# Redesigning a minibinder against a TetR family regulator

The target is a TetR family transcriptional regulator from Rhodobacterales. Its modelled binding site is a helical surface where alanine, leucine, valine and tryptophan lie among charged side chains.

Target sequence: MARLEKTDWLDFALSELAEKGHDALKAQTLAAGLGVTRGSFYWHFEDLEAFKRDLIAHWTDRTTEELVRAVVREGDAQAQLVGLMARAFRSGASMERAVRAWATADDHVASLVAAVDWRRIRFAEQLLAALGVAEAEIGPRARMLYWASIGRLMMAHPEDQGLSEAEIVKLAALMQR

Starting minibinder, 64 residues: SRFTFTDFIRALSRLAGRHRGDPERLRREMHELIRRLYERGDITEEEAREYLEQFRAFRRVWRS

Computed backbone of the complex, before any changes:
Amino acid sequence: MARLEKTDWLDFALSELAEKGHDALKAQTLAAGLGVTRGSFYWHFEDLEAFKRDLIAHWTDRTTEELVRAVVREGDAQAQLVGLMARAFRSGASMERAVRAWATADDHVASLVAAVDWRRIRFAEQLLAALGVAEAEIGPRARMLYWASIGRLMMAHPEDQGLSEAEIVKLAALMQR
Amino acid sequence: SRFTFTDFIRALSRLAGRHRGDPERLRREMHELIRRLYERGDITEEEAREYLEQFRAFRRVWRS
């Protein structure tokens, strides 16, 4: 009865990617999980490659642009840095790990992830600049923050490696000196 | 503004697929896209510069 939209497919696919990895990204597998036919997939996506492109764009929106929009609404630059760090260092890991594993298997995905890395680092740089961090230190600090956030997600038990709210506040104060 | 980073990733992915094996064509079309977005007011000058940097990062990986 309910008609599936393109975003229903993409949301489900992100969930399957996070849970089962990129090998789950097949039209028949996804259709079975949604309780519909493989033909229904092709009503929304011309082919598997078009689907993968839309999925990476969807992932980008959910994990980068939604985060940026939420953070910029949190008050002054210091509150925004704390908010960014809270999201980066207290989040679950499974989707990011799955996308990065996919990137090792697919050069197109790897190239898009590189652009996303740059976007994320640039946002951290903008917050540090707004906080008055010396120009020469903005880049290295933003990269260290970002690398640490990705490194945490790649640990064997990333849920055990999160930072508490109190630790985040202290580290944010350190990053803006 | 009205053209988001998600839109940029979508456009970049589509054009890179279309121009597989032709990096100079991809570069020209991406620069033209960014220039036109700026001229139309869909992105700021700062956003245009950022998209160019992100495209440069993409190219470093894509060609390898």
């Amino acid at each position: 009865m309910a008609r599936l939209e393109k975003t229903d497919w993409l949301d489900f696919a992100l969930s399957e990617l996070a849970e089962k990895g990129h090998d789950a990204l097949k039209a028949q597998t996804l259709a079975a999980g949604l309780g519909v036919t493989r033909g229904s997939f092709y009503w929304h996506f011309e082919d598997l490659e078009a689907f993968k492109r839309d999925l990476i764009a969807h992932w980008t929106d959910r994990t980068t642009e939604e985060l940026v929009r939420a953070v910029v609404r949190e008050g002054d630059a210091q509150a925004q840095l704390v908010g960014l760090m809270a999201r980066a260092f207290r989040s679950g890991a499974s989707m990011e790990r799955a996308v990065r594993a996919w990137a090792t298997a697919d050069d197109h995905v790897a190239s898009l992830v590189a652009a996303v890395d740059w976007r994320r680092i640039r946002f951290a740089e903008q917050l540090l600049a707004a906080l008055g961090v010396a120009e020469a230190e903005i880049g290295p600090r933003a990269r260290m923050l970002y690398w640490a956030s990705i490194g945490r997600l790649m640990m064997a038990h990333p849920e055990d490696q999160g930072l508490s709210e109190a630790e985040i506040v202290k580290l944010a104060a350190l990053m803006q000196r | 503004s009205r053209f988001t980073f998600t839109d940029f990733i979508r456009a970049l992915s589509r054009l890179a697929g279309r121009h597989r094996g032709d990096p100079e064509r991809l570069r020209r079309e991406m620069h033209e896209l960014i220039r036109r977005l700026y001229e139309r007011g869909d992105i700021t000058e700062e956003e245009a510069r950022e998209y160019l940097e992100q495209f440069r990062a993409f190219r470093r990986v894509w060609r390898s």

In the starting complex, binder helix 1 lies against target R53, A57, T60, D61, L112 and V116, while helix 3 meets target S111, W118 and R122. Every structure and effect described here comes from computational prediction, not measurement. Each design is made from, and compared with, the best one so far, called the parent.

1. The first design combines I9T, E50D and W62L. In the parent, binder I9 touches target A57 and L112, E50 forms a salt bridge with target R122 and a hydrogen bond with Q126, and loop residue W62 rests on target S111. The short version: likely much worse binding. The complex cannot be modelled reliably, so the new contacts are unknown. Smaller side chains may leave the interface underfilled, but no single substitution can be blamed.

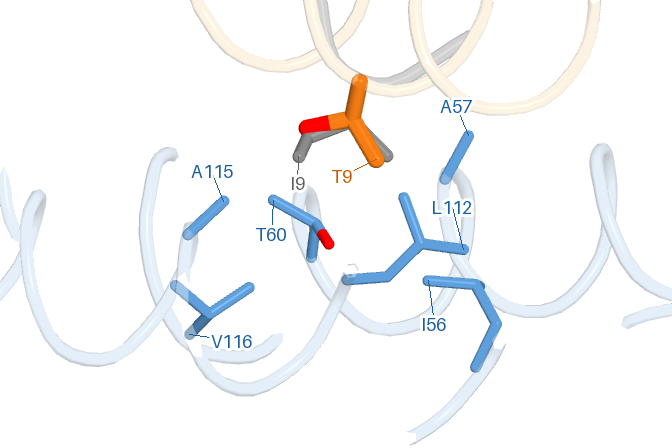
Close-up of I9T, with the old side chain gray, the new one orange, and target residues including A57, L112 and V116 blue. The close-ups each come from a single predicted structure, whose polar contacts are dashed; the description keeps to bonds found in a majority of the models.

2. F5E puts an acid in helix 1 in place of a ring that touches target T60, E65, V116 and R119. Once it is introduced, the binder is predicted to be neither tighter nor weaker, and the parent stays. E5 still meets T60 and R119 but sits near the like charge of E65. Binder E50 gains a salt bridge with target R119 while I9 loses target L112, so gains and losses may cancel.

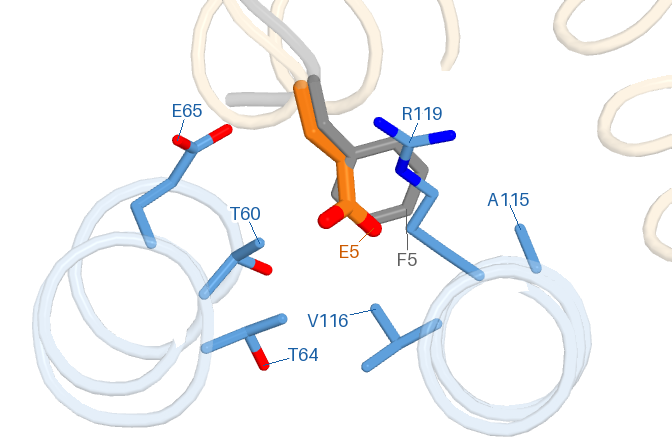
F5E beside target T60, E65, V116 and R119.

3. S13D changes a helix 1 serine that sits against target R53 and L112 and hydrogen-bonds to H108. In the modelled complex, this is an affinity-reducing change, and it is dropped. D13 keeps those contacts and also presses on H108, so the contacts alone do not explain the loss. Partly burying a charge may cost more than it returns.

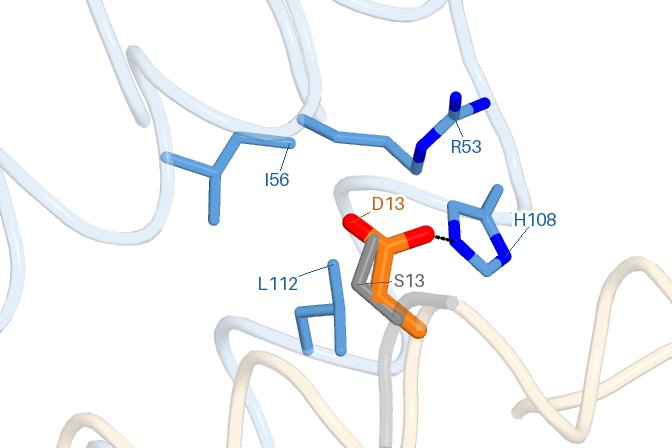
S13D with target R53, H108 and L112.

4. Q54D alters a helix 3 glutamine that lies against target W118. In terms of predicted binding, it is a large improvement, and this design becomes the parent. The new aspartate forms salt bridges with target R119 and R122, so matching their positive charge is the likely benefit. Helix 1 also adjusts: the backbone at binder F5 and T6 hydrogen-bonds to target E65, I9 reaches target V116, and T6 loses its hydrogen bond to target D61.

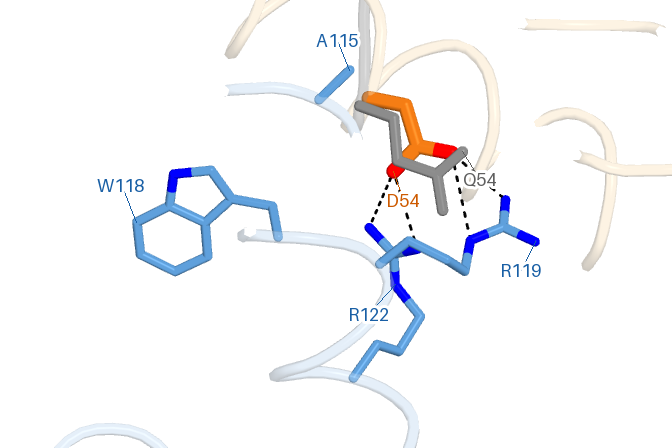
Q54D with target W118, R119 and R122.

5. T6S, G17A and D54S come together. In the parent, binder T6 contacts target A57, D61 and E65, G17 has no steady partner, and binder D54 pairs with target R119 and R122. The combination strengthens predicted binding, and all three carry forward. S6 touches target T60 and D61, A17 reaches target R53, and S54 fits against target A115 and W118. The salt bridges from position 54 are gone, as is one from binder E53 to target R122. Closer packing and alanine's preference for helices may compensate, though the contributions cannot be separated.

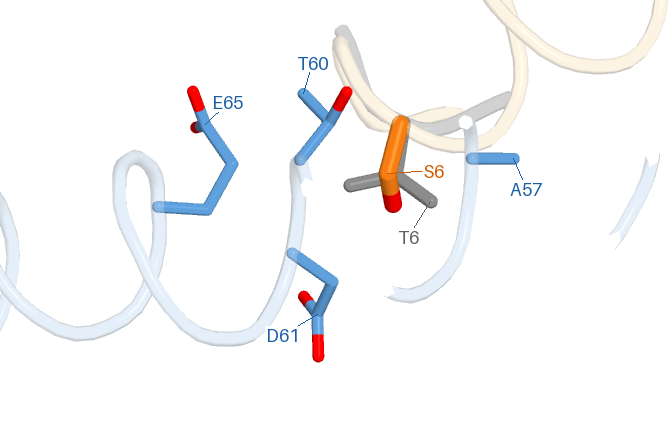
T6S with target A57, T60, D61 and E65.

6. S13E places a longer acid where binder serine meets target R53, H108 and L112. In short, binding is likely much worse, and serine stays. E13 gains a salt bridge with R53, but binder I9, E50 and V61 lose contact with target I56, W118 and A114, respectively. The larger side chain may shift the whole binder, a cost that a local charge pair need not repay.

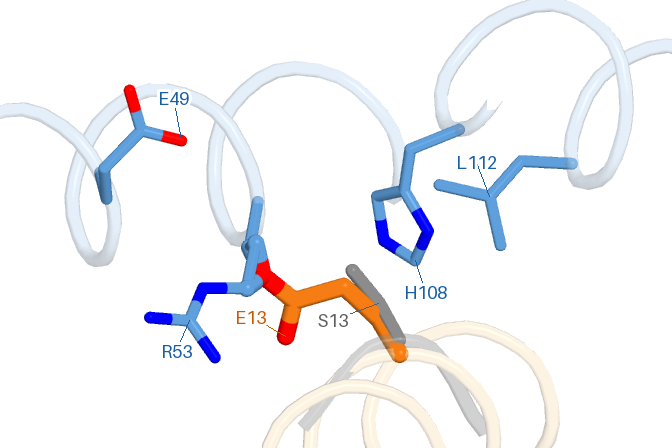
S13E with target E49, R53, H108 and L112.

7. F58M replaces the helix 3 ring that covers target S111 and L112. With methionine in place, the binder is expected to be far weaker, so the parent is kept. No dependable bound arrangement emerges. Both residues are hydrophobic, which suggests that the breadth and rigidity of phenylalanine matter here.

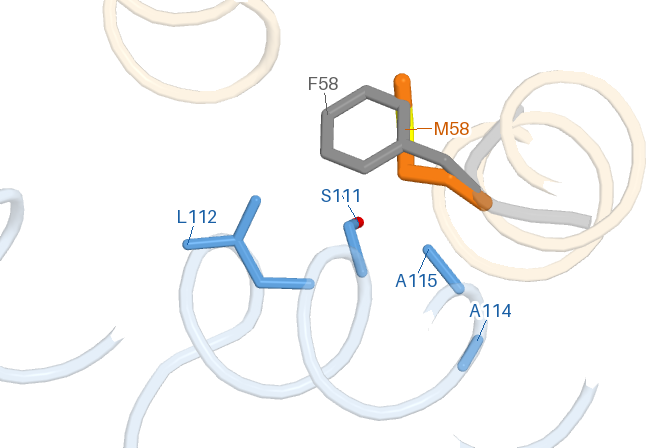
F58M with target S111, L112, A114 and A115.

8. I9A trims a helix 1 side chain that now contacts target I56, A57, T60 and V116. This variant is computed to reduce affinity sharply and is discarded. Its placement on the target is uncertain, but alanine probably leaves a gap where isoleucine buries nonpolar surface.

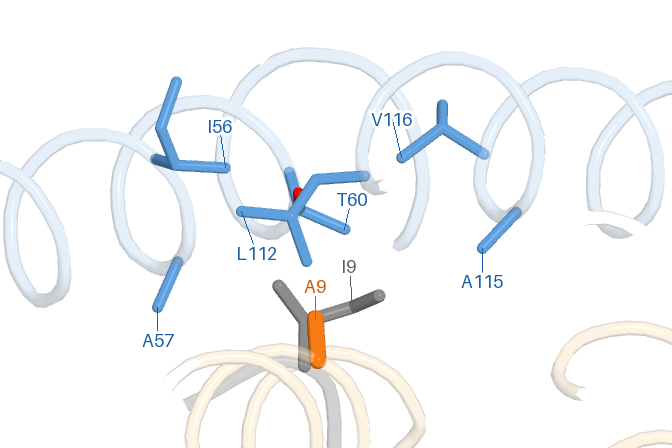
I9A with target I56, A57, T60 and V116.

9. This design joins F5Y, A17G and S54E. Binder F5 touches target T60, E65, V116 and R119, A17 touches target R53, and S54 touches target A115 and W118. For predicted binding, the set is a long step backward from the parent, which stays. There is no trustworthy complex to inspect. An added hydroxyl, a more flexible helix or a longer side chain at position 54 could each contribute.

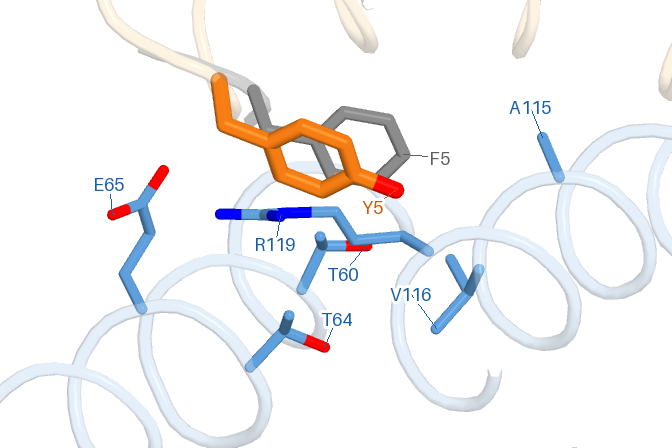
F5Y with target T60, E65, V116 and R119.

10. S13V, A16G and V61S span both contact helices. Binder S13 hydrogen-bonds to target H108, A16 only grazes that histidine, and V61 lies against target A110, S111 and A114. Together they greatly weaken predicted binding, and none is kept. The binder cannot be placed with confidence. Losing the serine hydroxyl, loosening helix 1 and removing nonpolar surface from helix 3 are all plausible causes.

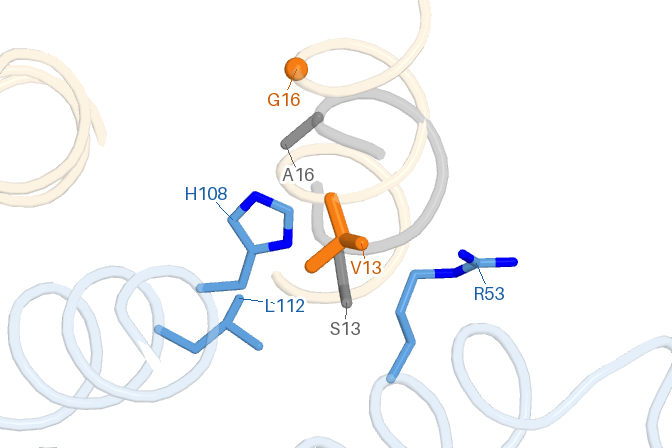
S13V and A16G with target R53, H108 and L112.

11. E50R reverses the charge of a helix 3 residue that touches target W118 and hydrogen-bonds to Q126. The short version for E50R: likely far worse binding, so glutamate stays. The new contacts cannot be established, but repulsion from nearby target R119 and R122 is a reasonable explanation.

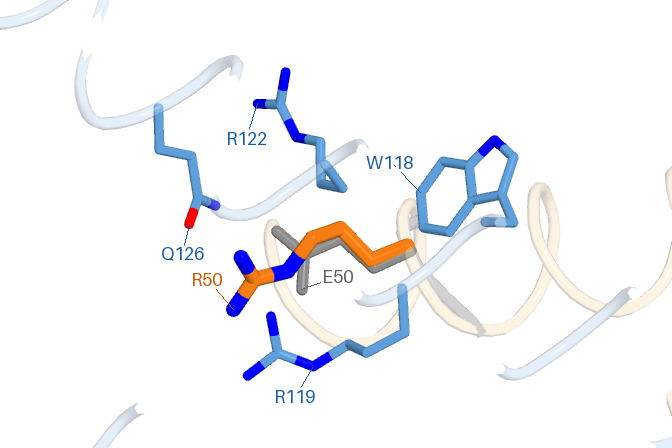
E50R laid onto the parent's pose, with target W118, R119, R122 and Q126.

12. S6R puts a long, positive side chain where binder serine meets target T60 and D61. Once it is introduced, the binder becomes much weaker in the prediction, and the parent is retained. The model yields no reliable complex. Although target D61 offers an opposite charge, a space that accepts serine or threonine may be too tight for arginine.

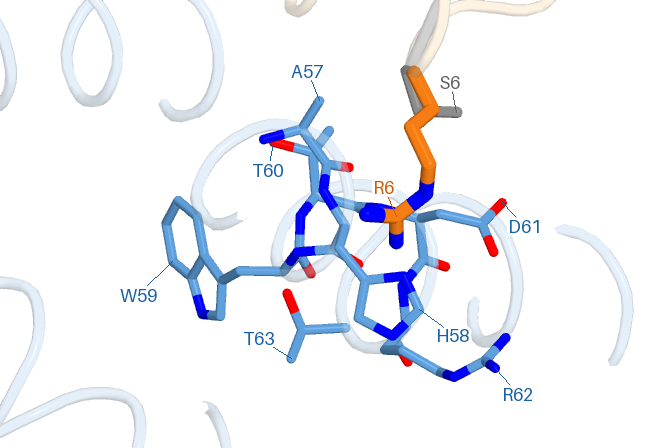
S6R laid onto the parent's pose, with target A57, T60 and D61.

13. R10K exchanges basic residues in helix 1, where arginine forms a salt bridge with target D54 and touches target A57. In the modelled complex, the change is about affinity-neutral and is not adopted. Lysine makes the same contacts, suggesting that either long, positive side chain can serve.

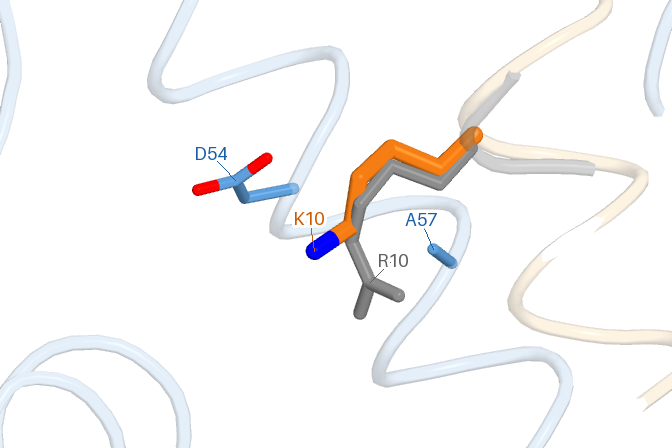
R10K with target D54 and A57.

14. R14Y replaces a helix 1 arginine that only brushes target R53. In terms of predicted binding, it is an improvement, and the design becomes the parent. Y14 lies against R53, and binder R10 now touches that residue too, while I9 loses target A57. Tyrosine probably helps by removing a positive charge near the target arginine and offering it an aromatic surface.

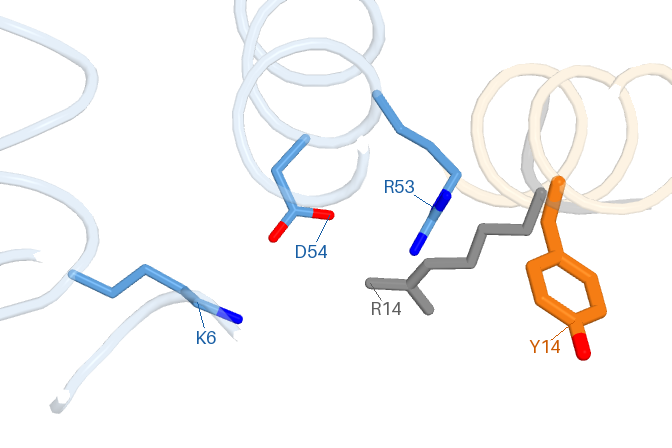
R14Y with target K6, R53 and D54.

15. I9L moves the branch point of a side chain whose steady contact in this parent is target V116. The substitution weakens predicted binding and is dropped. L9 reaches target T60 and L112 as well as V116, but binder S6 loses target T60 and D61. Leucine's shape may lift the neighboring turn of helix 1, so more contacts at one position need not mean a better fit.

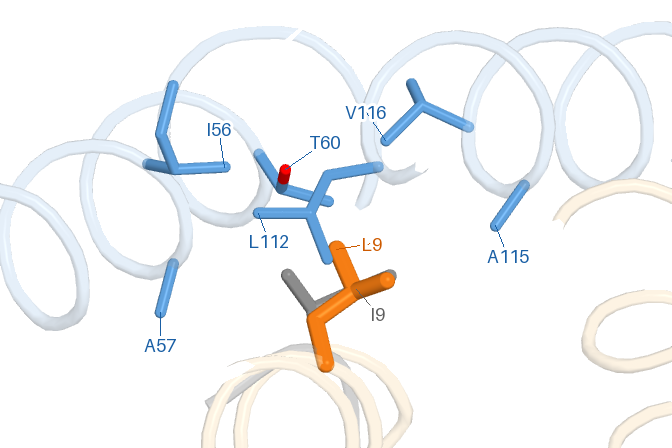
I9L with target T60, L112 and V116.

The best design overall carries T6S, R14Y, G17A and Q54S, the last reached by way of aspartate. It is predicted to bind far better than the starting minibinder, with a confidently modelled interface.

Final sequence: SRFTFSDFIRALSYLAARHRGDPERLRREMHELIRRLYERGDITEEEAREYLESFRAFRRVWRS

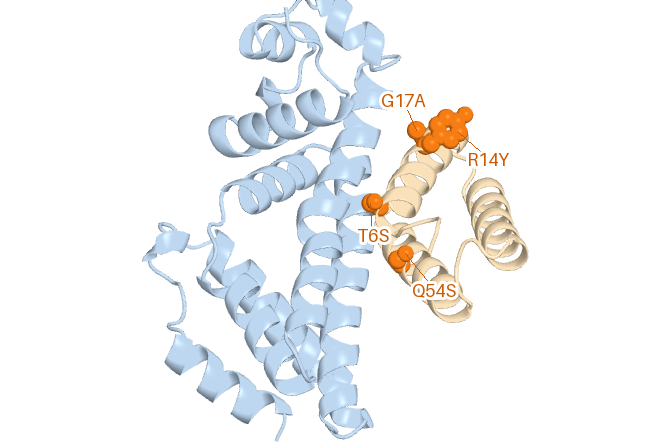
The whole final complex, with the target pale blue, the binder pale orange and the side chains changed by T6S, R14Y, G17A and Q54S as orange spheres.

The predictions favor a binder with well-fitted hydrophobic side chains over target S111, L112 and V116: isoleucine at position 9 rather than alanine or leucine, and phenylalanine at 58 rather than methionine. Binder F5, L12, V61 and W62 extend this surface, although position 5 tolerates glutamate in the starting design and the others are not tested alone. Along helix 1, the predictions favor small residues at 6 and 13, with S13 hydrogen-bonding to target H108, arginine or lysine at 10 facing target D54, and tyrosine at 14 against target R53. Alanine at 17 belongs to a favorable combination, but its own effect is unknown.

On helix 3, the predictions favor glutamate at 50, near target R122 and Q126, and a short side chain at 54: either aspartate pairing with the target arginines or, alongside T6S and G17A, serine against target A115 and W118. They disfavor acids at binder position 13, arginine at 6 or 50, and substitutions that gain a local contact at the expense of packing elsewhere.